Target, an acylphosphatase from Selenomonadaceae: MSTVIRRYACAEGRVQGVGFRMFVRQQAVMRDITGWVKNMSDGTVTMELQGAADAVEAAFDAMRAGNMFIRVDHLTIEERALLDGERSFDVRY

Starting minibinder, 65 residues: SKRPKTKKEIEEDKKLSRKLDILLFLLAQEYERNKKNPTKKNKKRMKEIVKEFAKASAESMALPP

Predicted complex (target, then binder):
């Protein structure tokens, strides 16, 4: 258990068209993480995750591990200020 | 070069993109389940998801650019 944090991340690799956004949503929901995830026109996937620091780090570790379709080659992570009242994790299209 | 899409075409693209996203996620899950426990039930479920993905993929390729 740790402090609540918010992180922005940008994932590069085989991350679009491979179910990655739903994968991220699953990781977030199971860990009580709120935020969002979106495909970008440059081929990257960006996101913000807010939750317990251990939970957020575990979600990033799962993304780094990937699956048969998902390969995260690089994950750039930046700190963000907390948002009040955020209650869901949204896939943005 | 592409023409601007209509609101209806944009919404149809989003809906199909979401469907493909979900199907690929489910396929990865079923692949892992079948690796661990390759029952007839699990193999059938994976085949059904593959079929649905192929159908949705064909629909996506039939849309205008």
């Amino acid at each position: 258990m740790s402090t609540v944090i918010r992180r922005y991340a940008c994932a590069e690799g085989r991350v679009q068209g491979v179910g990655f956004r739903m994968f991220v949503r699953q990781q977030a929901v199971m860990r009580d993480i709120t935020g969002w995830v979106k495909n970008m026109s440059d081929g990257t996937v960006t996101m913000e995750l807010q939750g317990a620091a251990d939970a957020v780090e575990a979600a990033f570790d799962a993304m780094r591990a990937g699956n048969m379709f998902i390969r995260v080659d690089h994950l750039t992570i930046e700190e963000r200020a907390l948002l009040d009242g955020e209650r869901s994790f949204d896939v943005r299209y | 070069s592409k023409r601007p899409k209509t609101k209806k075409e944009i919404e149809e693209d989003k809906k199909l993109s979401r469907k493909l996203d979900i199907l690929l996620f489910l396929l990865a899950q079923e692949y892992e389940r079948n690796k661990k426990n390759p029952t007839k039930k699990n193999k059938k479920r994976m085949k059904e998801i593959v079929k649905e993905f192929a159908k949705a993929s064909a629909e996506s390729m039939a849309l205008p650019p």

The site on the target combines helix residues R21, M22, F23 and Q26, strand residues N39, M40 and V91, and loop residues Q16 to G19, S41, N67 to F69, and Y93. All structures and binding effects here are computed rather than measured. Each trial is built on and compared with the reference, the best design so far. At first that is the starting binder, which has no reliable placement on the target. Replacements are always in the binder.

Trial 1. With R18E and I22K, the binder is predicted to bind the target less tightly. Both lie in helix 1, where one reverses a charge and the other swaps a hydrophobic side chain for a charged one. Neither design docks reliably, so contacts cannot explain the loss.

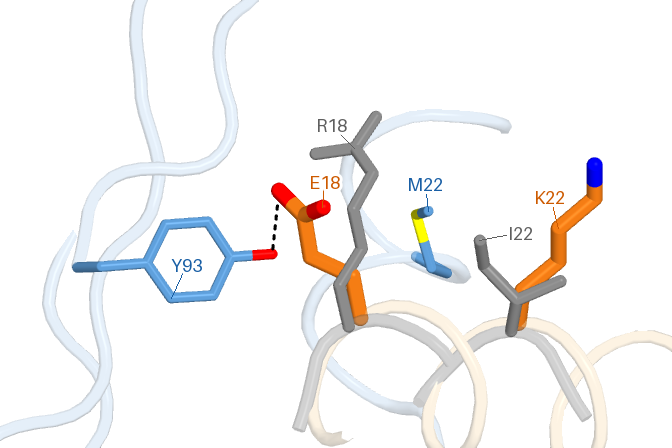
R18E and I22K near target M22 and Y93, with old side chains in gray, new ones in orange and target residues in blue. These views use one predicted model apiece and draw its polar contacts as dashes; the text follows the consensus of the predictions, so the two can differ.

Trial 2. As a result of D21E, F25V and L27M, predicted affinity decreases. Helix 1 gets a longer acid, loses an aromatic ring and trades leucine for the more flexible methionine. The placement stays uncertain, and the replacements are dropped.

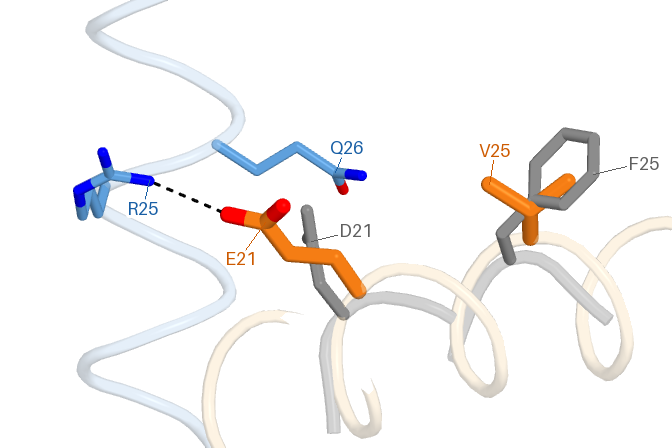
D21E and F25V with target R25 and Q26, the old binder laid onto the new pose.

Trial 3. The modelled interaction of the S17W, L27W variant loses strength against the reference. Two tryptophans add plenty of nonpolar surface to helix 1, but no definite binding mode emerges to make use of it.

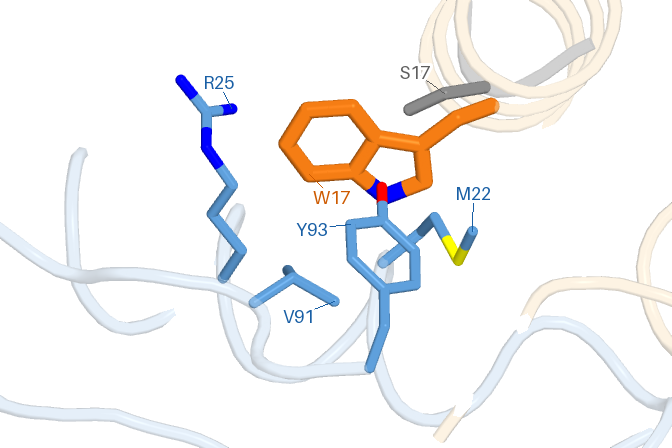
S17W with target M22, R25, V91 and Y93, the old binder superimposed on the new pose.

Trial 4. Introduce D21H and L27Y, and the prediction is a decline in binding. Rings with polar groups replace an acid and a leucine in helix 1. The binder's position remains unresolved, so the cause is unclear.

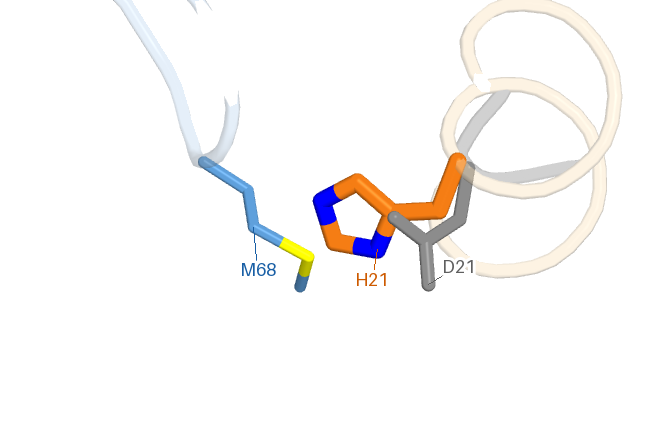
D21H with target M68, the old binder laid onto the new pose.

Trial 5. With D21W and F25Y, the binder is expected to hold the target less tightly. These positions lie about a helical turn apart, so the indole and the added hydroxyl alter the same face. There are still no dependable contacts to interpret.

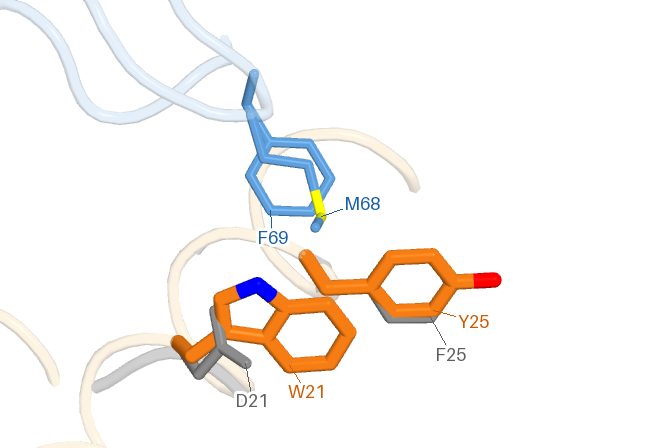
D21W and F25Y with target M68 and F69, the old binder overlaid on the new pose.

Trial 6. As a result of D21F, I22K and K41E, computed affinity falls. Helix 1 loses an acid and gains a lysine, helix 2 has a charge reversed, and docking remains uncertain. Every variant lacking binder D21 has so far done worse, though each carries other changes. The starting design is still the reference.

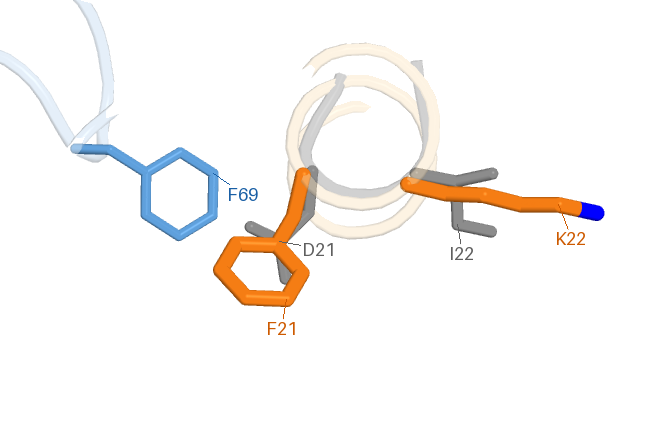
D21F and I22K with target F69, the old binder laid onto the new pose.

Trial 7. The predicted interaction of the S17A, A28G variant gains strength over the reference. The binder now has a defined placement, with helix 1 stretching across the site: its A17 rests against target Y93, and its G28 grazes target N67 and F69. Removing the methyl group at position 28 may let the helix approach that loop, though neither replacement is tested alone. This variant becomes the reference.

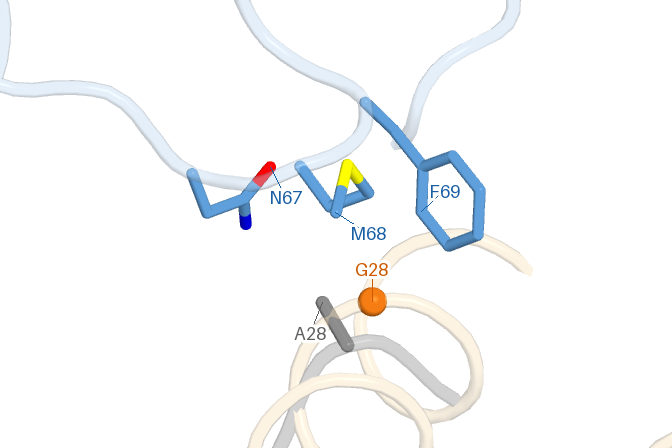
A28G with target N67, M68 and F69.

Trial 8. Introduce A17S, M46R and E59I, and the result is a large improvement in predicted binding. The restored serine lies against target Y93, as the alanine does. Positions 46 and 59, in helix 2, make no lasting target contact before or after. The gains appear elsewhere: binder L24 now meets target V18, and binder I49 and V50 meet target F69. The replacements may act indirectly, adjusting how the helices present these nonpolar side chains, but their own contacts do not explain the gain. The new reference carries A28G, M46R and E59I.

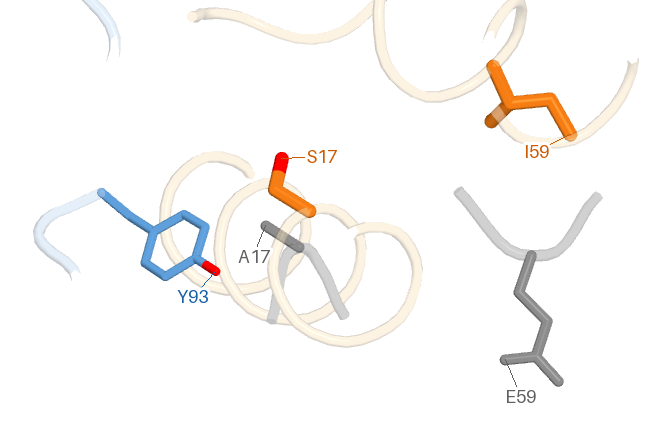
A17S and E59I, with target Y93 drawn.

Trial 9. With L24Q, G28P and F53L, the binder is predicted to bind far less tightly. Binder Q24 keeps leucine's contacts with target G17 and V18 and adds a hydrogen bond to the G17 backbone. Binder P28 presses against target N67, M68 and F69, and binder L27 also reaches F69. However, shrinking binder F53 gives up its hold on target V18 and F69. Binder E32 loses target N67 and its hydrogen bond to the M68 backbone, while binder K14 leaves target Y93. The new contacts apparently cannot make up for these losses, and proline may also distort the helix.

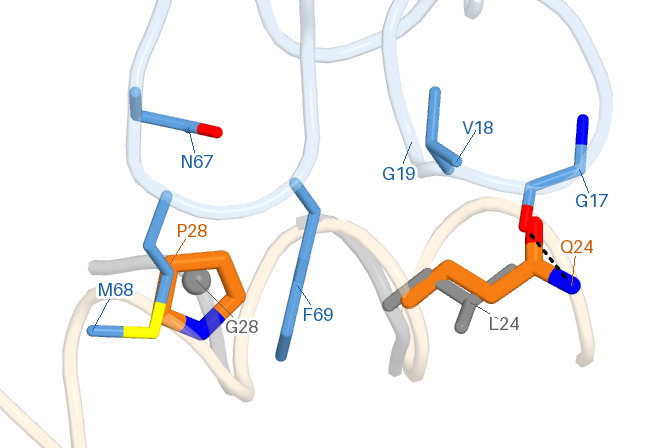
L24Q and G28P with target G17 to G19 and N67 to F69.

Trial 10. As a result of F25T, Q29S and F53I, modelled affinity drops sharply. Binder F25 covers target M22, F23 and Q26, whereas threonine only brushes Q26. Binder position 29 loses its light touch on target Q26, and binder I53 keeps target F69 but not V18. The binder shifts: its I10 and D13 take over target Y93 from S17 and R18, and its D13 replaces D21 in the salt bridge to target R21. Removing two aromatic rings plausibly leaves too little nonpolar surface to hold the earlier alignment.

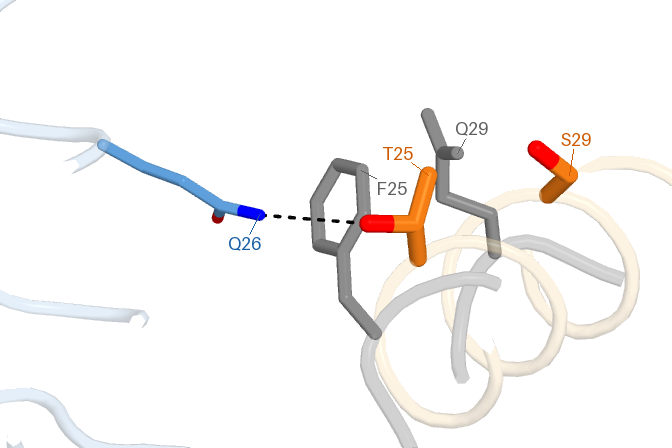
F25T and Q29S with target Q26, the old binder superimposed on the new pose.

Trial 11. The computed interaction of the K14E, L24Y variant is much weaker than that of the reference. Binder K14 had lain against target Y93, and binder L24 against target G17 and V18; now no reliable placement remains. Tyrosine may be too large for a spot so near the loop backbone, although the charge reversal could also contribute.

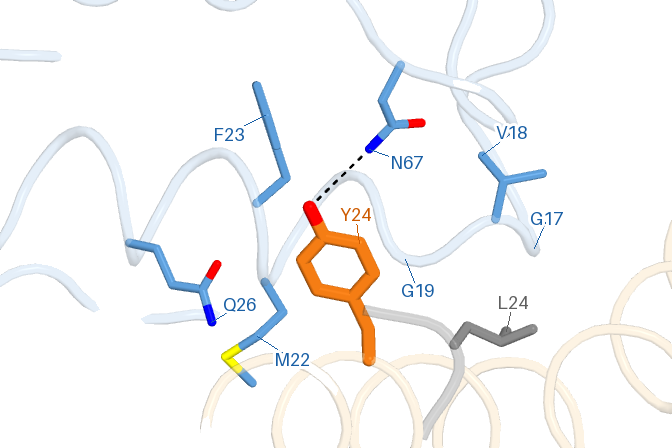
L24Y with target G17 to G19, M22, F23, Q26 and N67.

Trial 12. Introduce L24M and Q29E, and predicted binding declines steeply. Binder M24 touches target V18 and F69 instead of G17 and V18, while binder E29 only skims target F23 and Q26. The binder moves, and its K14, S17 and D21 all stop packing against target Y93. Since methionine is still hydrophobic, leucine's branched shape may matter here, but the added negative charge is not ruled out.

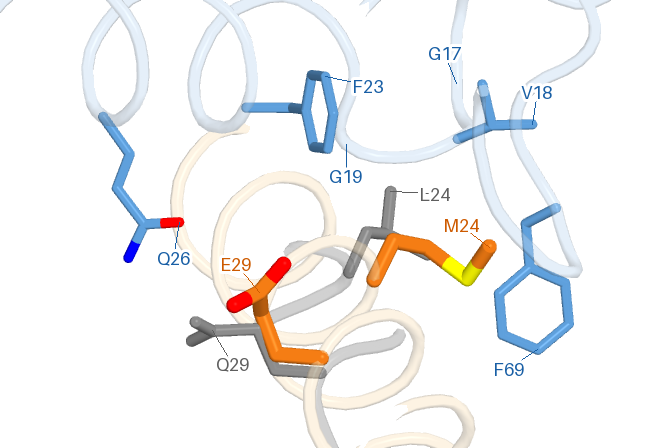
L24M and Q29E with target G17 to G19, F23, Q26 and F69.

Trial 13. With D21F, F25S and Q29Y, the binder is expected to bind much less tightly. In the reference, binder D21 forms a salt bridge with target R21 and a hydrogen bond with target Y93. Phenylalanine can make neither, and in a shifted pose it occupies target M22, F23 and Q26, the patch vacated by binder F25. Binder S25 and Y29 find no steady partners, binder I22 loses target M22, and binder L24 loses target G17. Covering the patch from a different helical turn seems a poor substitute for the original pairing of acid and ring.

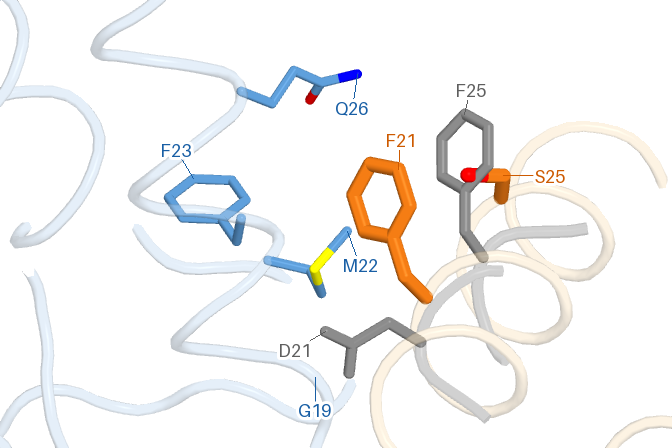
D21F and F25S with target G19, M22, F23 and Q26, the old binder laid onto the new pose.

Trial 14. As a result of K14Y, D21E and F53L, predicted affinity decreases. Binder Y14 stays on target Y93. Binder E21 preserves the salt bridge to target R21 and hydrogen-bonds to the backbone of target R21 and M22, but gives up Y93, as does binder S17. Binder L53 reaches target F69 but not V18. The retained salt bridge may limit the damage, while thinner coverage of target Y93 and V18 could account for the decline.

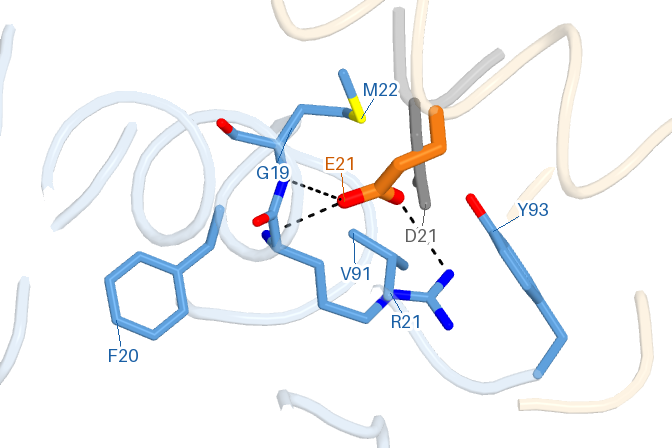
D21E with target G19 to M22, V91 and Y93.

Trial 15. The modelled interaction of the R18M, S57L variant loses a great deal of strength against the reference. The binder no longer settles in a definite position. Its R18 had packed against target Y93, and its S57 had hydrogen-bonded to the backbone of target G17. Methionine lacks the positive charge that can favor an aromatic neighbor, and leucine puts bulk in place of a hydroxyl. Either could be responsible.

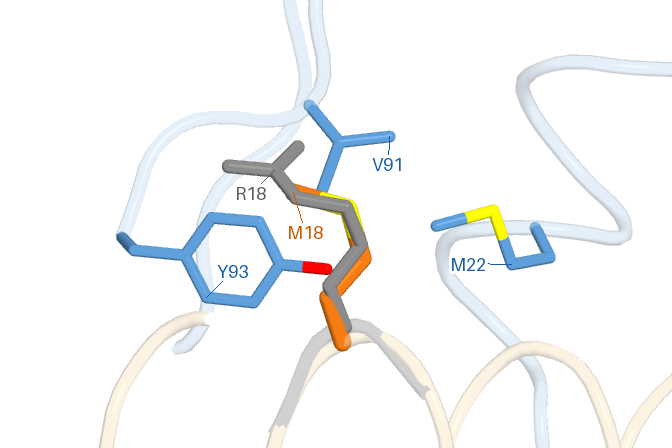
R18M with target M22, V91 and Y93.

Trial 16. Introduce F25V and P65N, and there is essentially no shift in predicted binding. Binder V25 still touches target M22, F23 and Q26, and binder Q29 gains a hydrogen bond to Q26. The binder's terminal residue moves from target N39, M40 and S41 to Y93. A smaller hydrophobe at 25 and a rearranged tail both seem tolerable, although their effects could offset each other. The reference is unchanged.

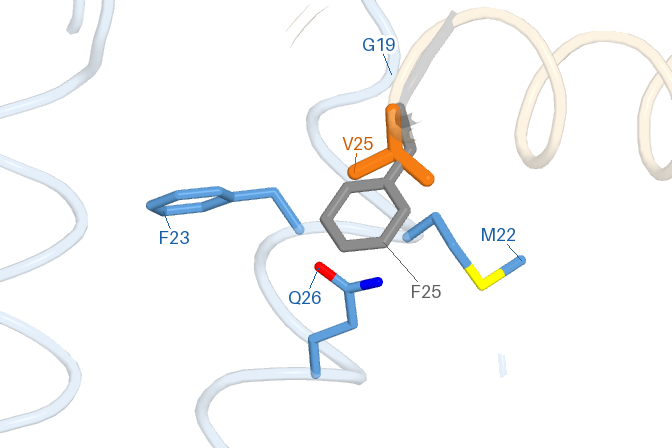
F25V with target G19, M22, F23 and Q26.

Trial 17. With R18I, F25V and V50Y, the binder is predicted to hold the target far less tightly. It again lacks a dependable pose. Because F25V is tolerated in trial 16, suspicion falls on the other two. Isoleucine removes the long, charged side chain beside target Y93, and tyrosine may crowd the place where binder V50 meets target F69.

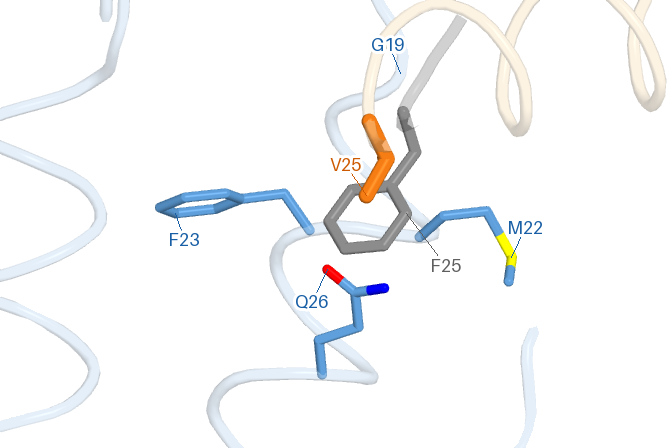
F25V with target G19, M22, F23 and Q26.

Trial 18. As a result of S17T, L24E and P65I, computed affinity falls greatly. The reference uses these positions to contact target Y93, the G17 and V18 pair, and N39 to S41, respectively; the variant cannot be placed reliably. Burying an acid against target V18 is a likely cost, consistent with the other variants that replace binder L24, but the accompanying changes may share the blame.

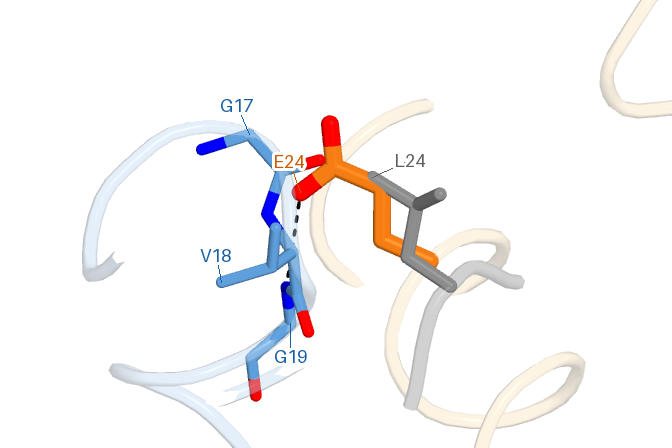
L24E with target G17, V18 and G19.

The best design overall is that of trial 8, which differs from the start by A28G, M46R and E59I. It has a confidently modelled interface and is predicted to bind far better than the starting binder.

Final sequence: SKRPKTKKEIEEDKKLSRKLDILLFLLGQEYERNKKNPTKKNKKRRKEIVKEFAKASAISMALPP

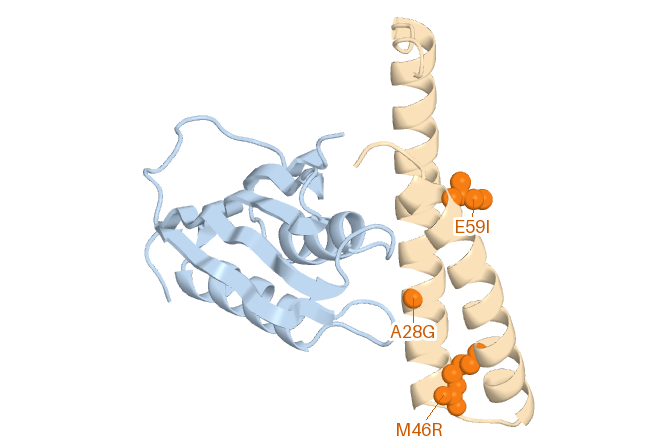
The whole final complex, with the target in pale blue, the binder in pale orange and side chains that differ from the start as orange spheres.

The predictions favor a binder that covers target V18 and F69 with closely fitted nonpolar side chains. Binder L24 lies on target G17 and V18, binder F53 spans V18 and F69, and binder Y31, I49 and V50 gather around F69. Every variant replacing L24 or F53 fares worse, though always with other changes present. On the neighboring patch of target M22, F23 and Q26, binder position 25 appears to need a hydrophobe, with phenylalanine or valine serving.

Around this core, the models favor specific polar partners: binder D21 for target R21 and Y93, binder S57 for the target G17 backbone, and binder E32 for the target M68 backbone. Binder K14, S17 and R18 line up against target Y93. The best design also has glycine at 28, close to the target's N67 to F69 loop, and R46 and I59 outside the interface, although their separate contributions are unknown. The binder's last residue appears more forgiving.

The predictions argue against polar or bulkier side chains at binder position 24, small polar ones at 25, proline at 28, added bulk at 50 or 57, a smaller residue at 53, and loss of the charges at 18 and 21. Each of these cautions is inferred from combined replacements. Extra contacts do not by themselves improve predicted binding, which is best when the nonpolar core and the polar contacts around it are satisfied together.